Fitting a helical minibinder to the surface of MtrA

A protein surface that mixes oily side chains with acidic ones poses a chemical problem. Covering the oily groups releases water, but covering a carboxylate is costly unless something replaces the water around it. This site on the DNA-binding response regulator MtrA, from Pseudomonadota, was such a mixture: a helix carrying leucines, isoleucines and several acids, beside a loop with two prolines and another acid. The structures and binding effects described here were all computed, and nothing was measured in a laboratory.

The target sequence: MGDIRRILHVEDDPDIREIALLALSDLGGFDVLQCASGAEAVAHAEGFAPELLLLDVMMPGMSGFETLAALRKIAGLVQTPAIFMTSKDVSSQQHFEIHSTAIGAIQKPFDPVRLPDQLRQIVSDAQGI

The starting 63-residue minibinder: PDFRKEVDELRAIVEASGDPDEATILRYAEQLLHNMENDGPTPKLMDLLAKIIMALRRKIASQ

Structure prediction before any mutation:
Amino acid sequence: MGDIRRILHVEDDPDIREIALLALSDLGGFDVLQCASGAEAVAHAEGFAPELLLLDVMMPGMSGFETLAALRKIAGLVQTPAIFMTSKDVSSQQHFEIHSTAIGAIQKPFDPVRLPDQLRQIVSDAQGI
Amino acid sequence: PDFRKEVDELRAIVEASGDPDEATILRYAEQLLHNMENDGPTPKLMDLLAKIIMALRRKIASQ
């Protein structure tokens, strides 16, 4: 019930994308579509129909916040939960925006072993179990 | 495989280069090695660490 399988992951660093894919797909068993930018995510998200959006906040061009706003204009994705991946030094404004638009955040560097369970726990908490 | 030795060698290279992208990948490798030393290795964890080490070596070589 409420199990998340399809994750759209948006991350501009190809090495971090590789590490996250190993963690989420190989260890976590998720079906992951990775995009290198917000623009790429907007172009491909509808066809993938993600059940969870995992968005890096700090990206060149479109930030994670801008990417989420654009994705939420897609009819099938208006209600799709989002989790942000943040740096250690988030501003007060970023912290507020994360809390007002997403169901949680994960600070980078993430623990690849724990990442799948962290995502499942955040989703479970947001659903009320 | 002696992952502790390999990661220690890579740390020296990364510290000498000062490249922030290399340092980022190294942190993921160090976190995974720490987890393996505390919780014990498994085939999946060893494979993941080997792949992260390969990614770091590719980044260093591309510099």

The binder faced the site with its second and third helices. Each mutant carried one swap made on the current lead, meaning the best design up to that point.

The first mutant, I25V, left predicted affinity about the same. In the binder's second helix, I25 had rested against target D15. Valine kept the branched shape with one carbon fewer, but its contacts could not be modelled reliably. The starting design remained the current lead.

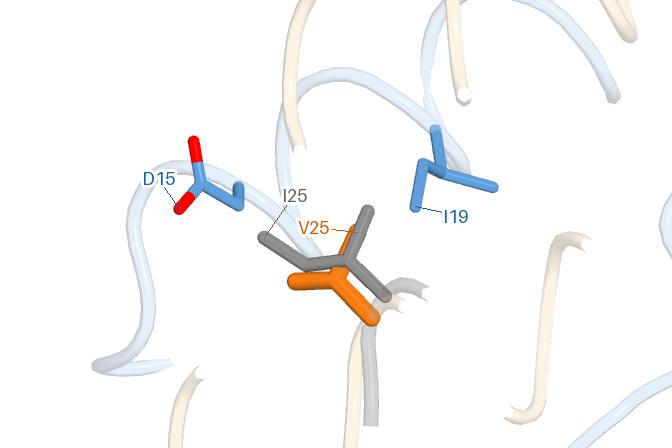
I25V near target D15 and I19, with the old side chain in gray, the new one in orange and target residues in blue. Here and below, any dashes link polar atoms that lie close in one sampled model; the text follows the consensus of the predictions, so the two can differ.

With S62Q, predicted affinity was essentially unchanged. S62 sat at the end of the third helix without any regular partner on MtrA. The mutant's placement was uncertain, so there was no evidence that the longer glutamine found one, and serine stayed.

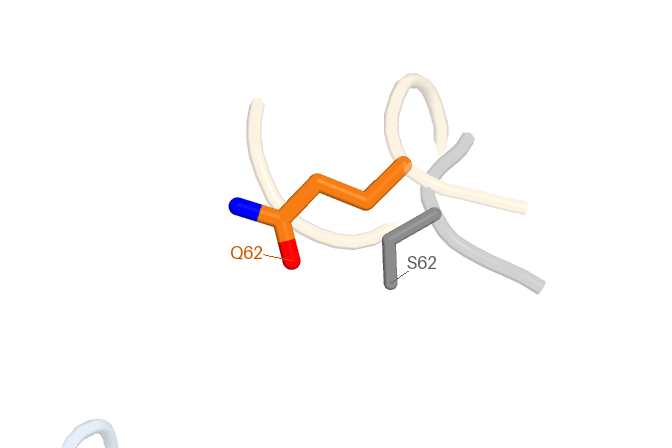
S62Q, with no target residue near enough to be drawn.

I25N also made little difference to predicted affinity and was set aside. It put a polar amide where isoleucine had leaned on target D15, though no dependable model of the complex emerged. With valine and asparagine both tolerated, isoleucine's particular shape probably mattered little.

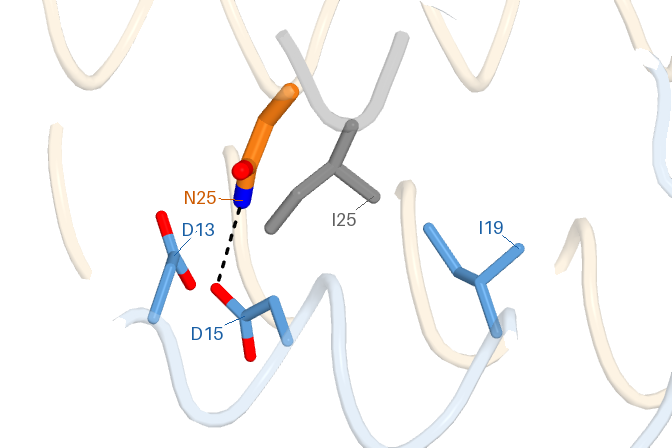
I25N with target D13, D15 and I19.

The swap K59F lowered predicted affinity. K59, in the third helix, had formed a salt bridge with target D15, a pairing of opposite charges that phenylalanine could not supply. Where the ring would settle was unclear, but loss of the bridge was a likely cost. Lysine was retained.

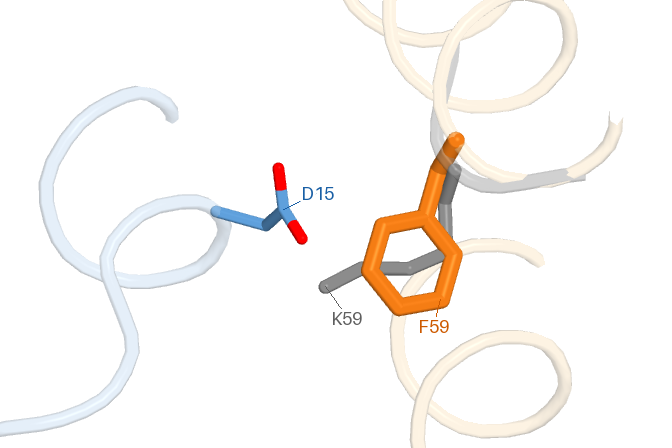
K59F beside target D15, with the mutant laid onto the earlier design's pose.

Predicted affinity was lower for Q31K, which was dropped. In the second helix, Q31 had only grazed target D111. A lysine near an aspartate might have looked attractive, yet the mutant had no well-defined binding arrangement, and the contacts did not explain the decline.

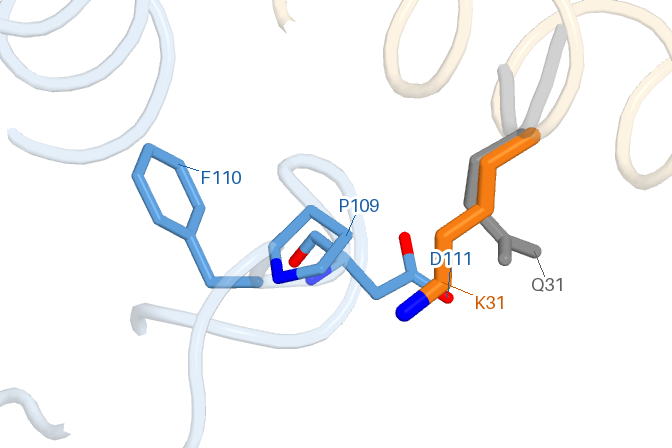
Q31K superimposed on the earlier design's pose, with target P109, F110 and D111.

L48F gave about the same predicted affinity as the current lead. From the third helix, leucine had packed against target L22 and L27, and phenylalanine reached A23 and P112 as well. Touching more of the hydrophobic patch was not enough to improve the design, so the swap was not kept.

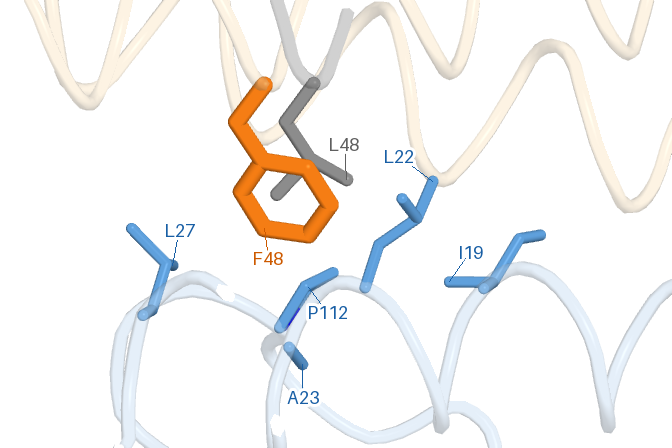
L48F among target I19, L22, A23, L27 and P112.

For T24M, predicted affinity hardly moved. T24, in the second helix, had lain against target I16. Methionine offered a longer, oilier side chain to that neighbor, but the model was too uncertain to show whether the two met. Threonine stayed.

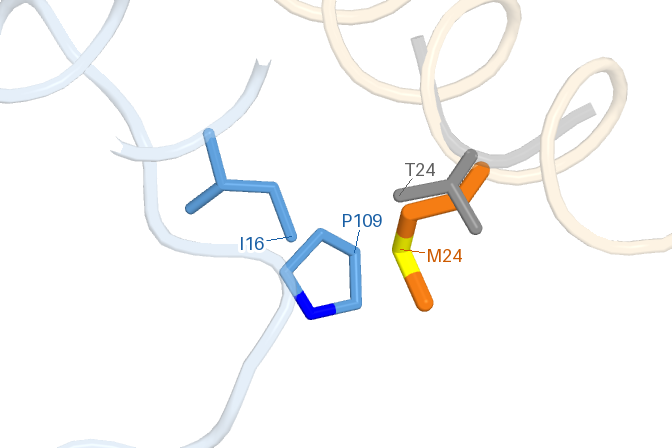
T24M with target I16 and P109.

The L32Y mutant had lower predicted affinity and was discarded. L32, also in the second helix, had just brushed target V113. Tyrosine's large, rigid ring may have been hard to fit against the loop, although there was no trustworthy structure to confirm this.

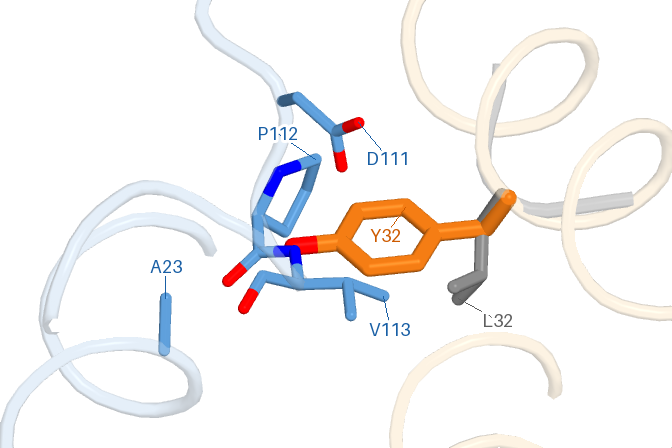
L32Y placed on the earlier design's pose, with target A23, D111, P112 and V113.

K59Y brought predicted affinity down. Tyrosine's hydroxyl could in principle donate a hydrogen bond to target D15, but it lacked the charge behind lysine's salt bridge, and its contacts were unresolved. Both aromatic replacements had now fared worse, suggesting that the positive charge mattered. The current lead kept K59.

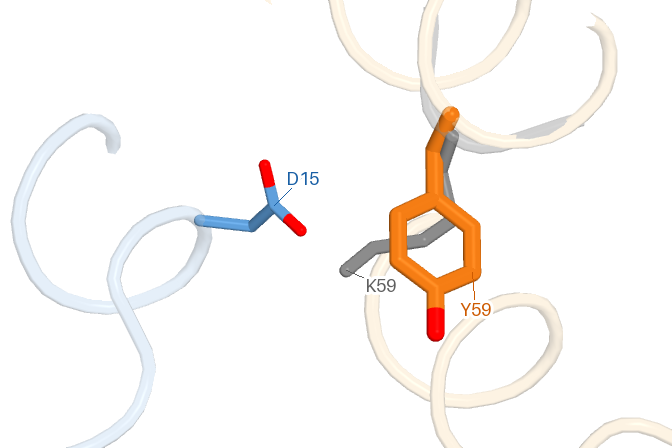
K59Y overlaid on the earlier design's pose, next to target D15.

L48M raised predicted affinity, and this mutant became the current lead. Methionine lay against target L22 and L27 just as leucine had, so the contact partners alone did not account for the gain. Its flexible, unbranched chain may have followed the hydrophobic surface more comfortably than either branched leucine or flat phenylalanine.

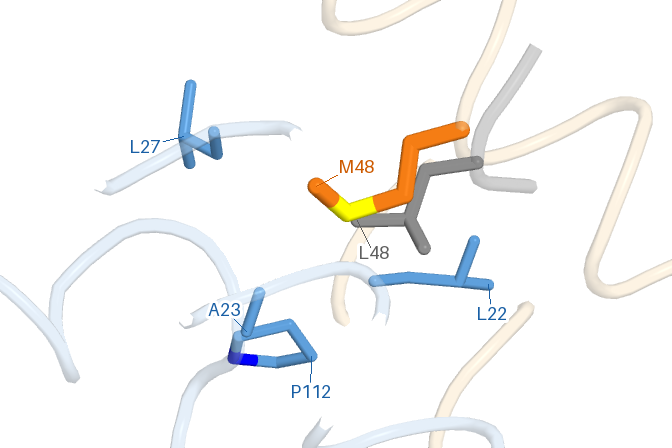
L48M with target L22, A23, L27 and P112.

With L32P, predicted affinity was far higher, and the swap was carried forward alongside M48. Where leucine had made only glancing contact with target V113, proline nestled against both P112 and V113. Proline is usually a risk within a helix because it lacks a backbone NH for hydrogen bonding and can introduce a bend. Here its compact ring may have let the helix sit closer to the target loop, a reading consistent with the poorer result for bulky tyrosine.

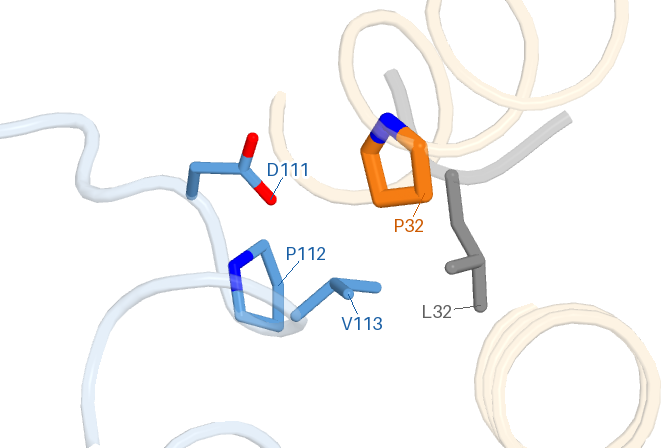
L32P with target D111, P112 and V113.

Q31E lowered predicted affinity and was not kept. In the current lead, Q31 rested on target D111. Glutamate preserved that contact but put one negative charge beside another, and binder M48 also lost its contact with target L22. Repulsion was a plausible contributor. Since lysine had also done worse in an earlier design, however, the position seemed to suit a neutral amide better than either charge.

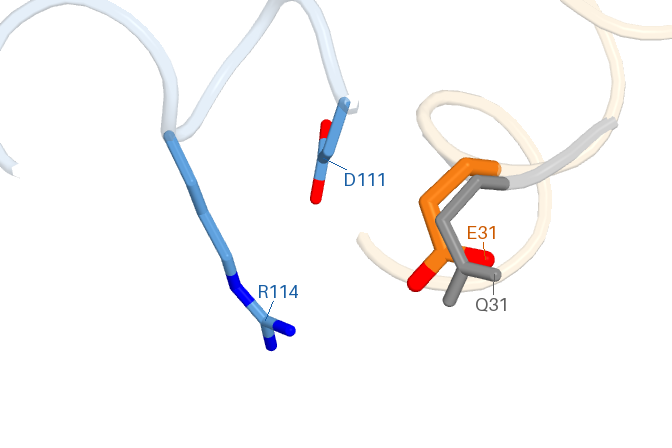
Q31E with target D111 and R114.

Predicted affinity was far lower after Y28W. From the second helix, Y28 had spanned both parts of the site, touching target I16 and I19 on the helix and P109, F110 and P112 on the loop. The tryptophan mutant could not be placed with confidence. Its larger double ring probably disrupted a close fit, and tyrosine remained.

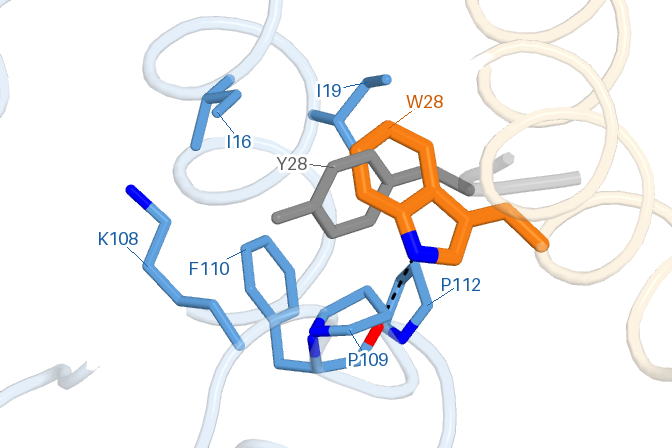
Y28W among target I16, I19, K108, P109, F110 and P112.

The N35H mutant showed much higher predicted affinity and took over as the current lead. N35, in the second helix, had hydrogen-bonded to target D111. Histidine kept that bond and added packing against target V113 and R114. Nearby, binder Q31 gained a contact with target P112 while binder P32 lost its own. The benefit plausibly came from imidazole serving as both a polar partner and a flat packing surface.

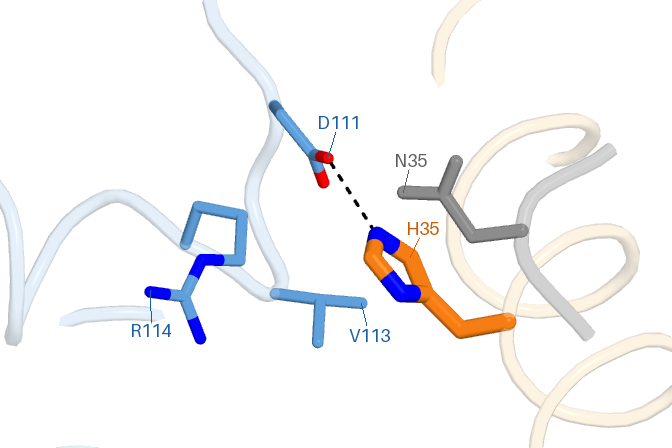
N35H with target D111, V113 and R114.

P32Y sent predicted affinity sharply lower. Proline had been sitting against target V113, whereas the tyrosine mutant yielded no reliable binding geometry. Tyrosine had now lost to both leucine and proline here, supporting the idea that space was limited, though proline's effect on the backbone could also have mattered. P32 stayed.

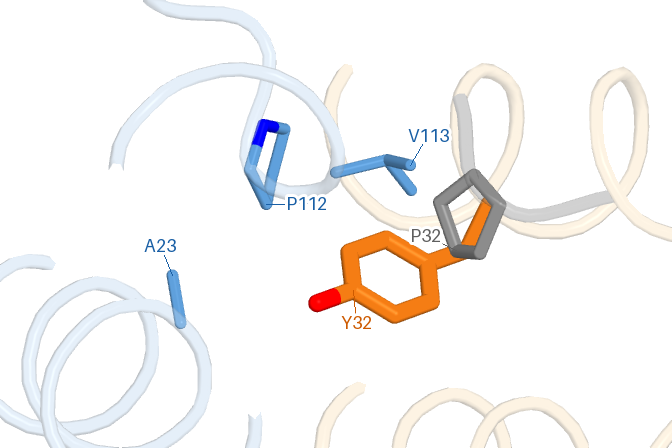
P32Y with target A23, P112 and V113.

For A55E, predicted affinity was lower. The small alanine in the third helix had scarcely reached target E18. Glutamate extended far enough to press against target D15, but in doing so brought two carboxylates together. Their repulsion probably outweighed the added contact, and the swap was dropped.

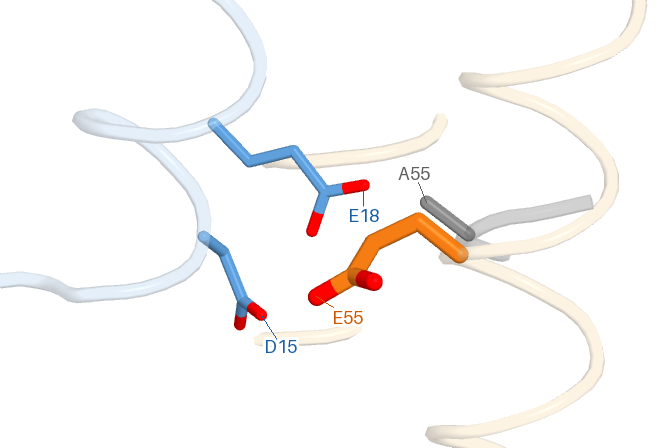
A55E with target D15 and E18.

A55I gave higher predicted affinity and was adopted into the current lead. In place of alanine's slight touch on target E18, isoleucine packed against both D15 and E18. Acidic side chains have methylene groups that can meet a nonpolar neighbor, and isoleucine likely filled the space beside them without the charge penalty of glutamate.

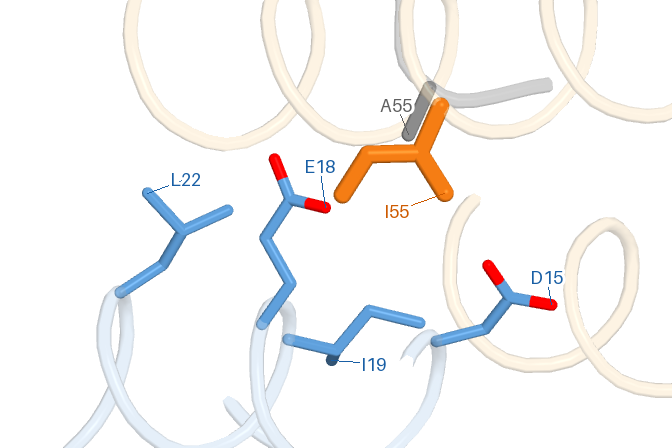
A55I with target D15, E18, I19 and L22.

D39N left predicted affinity roughly level. Neither aspartate nor asparagine at this second-helix position made a persistent contact with MtrA, which may explain why removing the negative charge achieved so little. The current lead was unchanged.

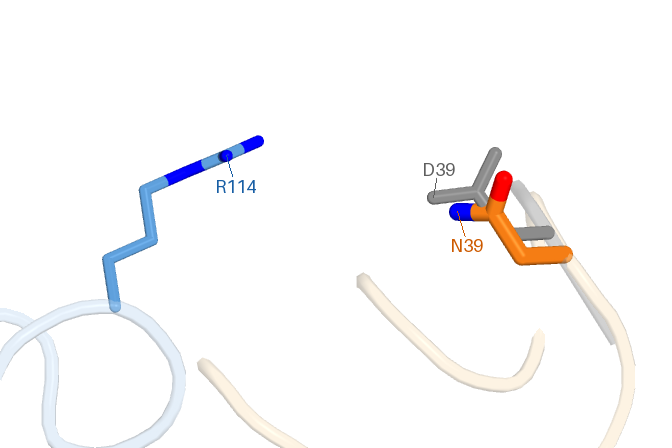
D39N with target R114.

Predicted affinity was likewise about the same with D39H. Histidine, like aspartate, found no stable partner on the target. Elsewhere, binder R58 gained a salt bridge to target D15, but this brought no clear overall benefit, and D39 was retained.

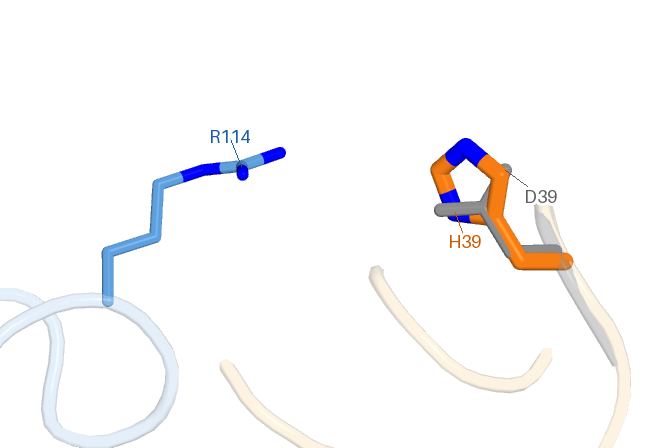
D39H with target R114.

The best design overall combined L48M, L32P, N35H and A55I. Its predicted affinity was far higher than that of the starting design, and its interface was modelled with confidence.

Its sequence: PDFRKEVDELRAIVEASGDPDEATILRYAEQPLHHMENDGPTPKLMDMLAKIIMILRRKIASQ

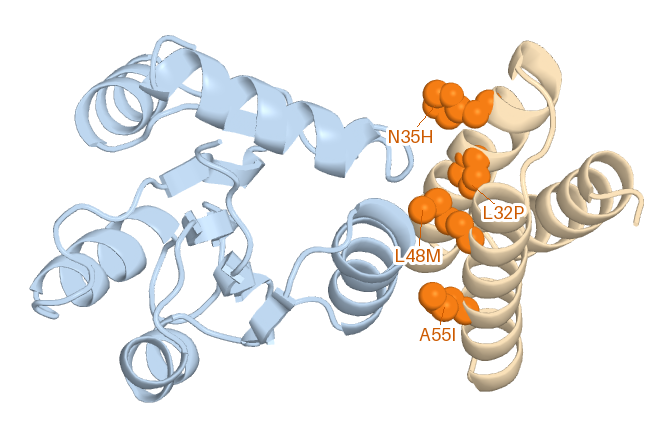
The whole final complex, with MtrA in pale blue, the binder in pale orange and the side chains that differ from the start as orange spheres.

Against the target loop, the predictions favored a closely fitted second helix. That meant tyrosine at binder position 28, bridging target I19 and the loop's P109, F110 and P112, with neutral glutamine at 31 beside target D111 and P112. It also meant compact proline at 32 against target V113, and histidine at 35 to hydrogen-bond with target D111 while lying against V113 and R114.

Along the third helix, the predictions favored flexible methionine at binder position 48, which in the final model met target A23, L27 and P112, and nonpolar isoleucine at 55 against target D15 and E18. Positive charges answered the target's acids, with binder K59 pairing with D15, binder R58 with E18 and binder K51 with D26, although only K59 was tested by swaps. The changes to avoid, by these predictions, were tryptophan at 28, either charge at 31, tyrosine at 32, an acid at 55 and an aromatic ring in place of the lysine at 59.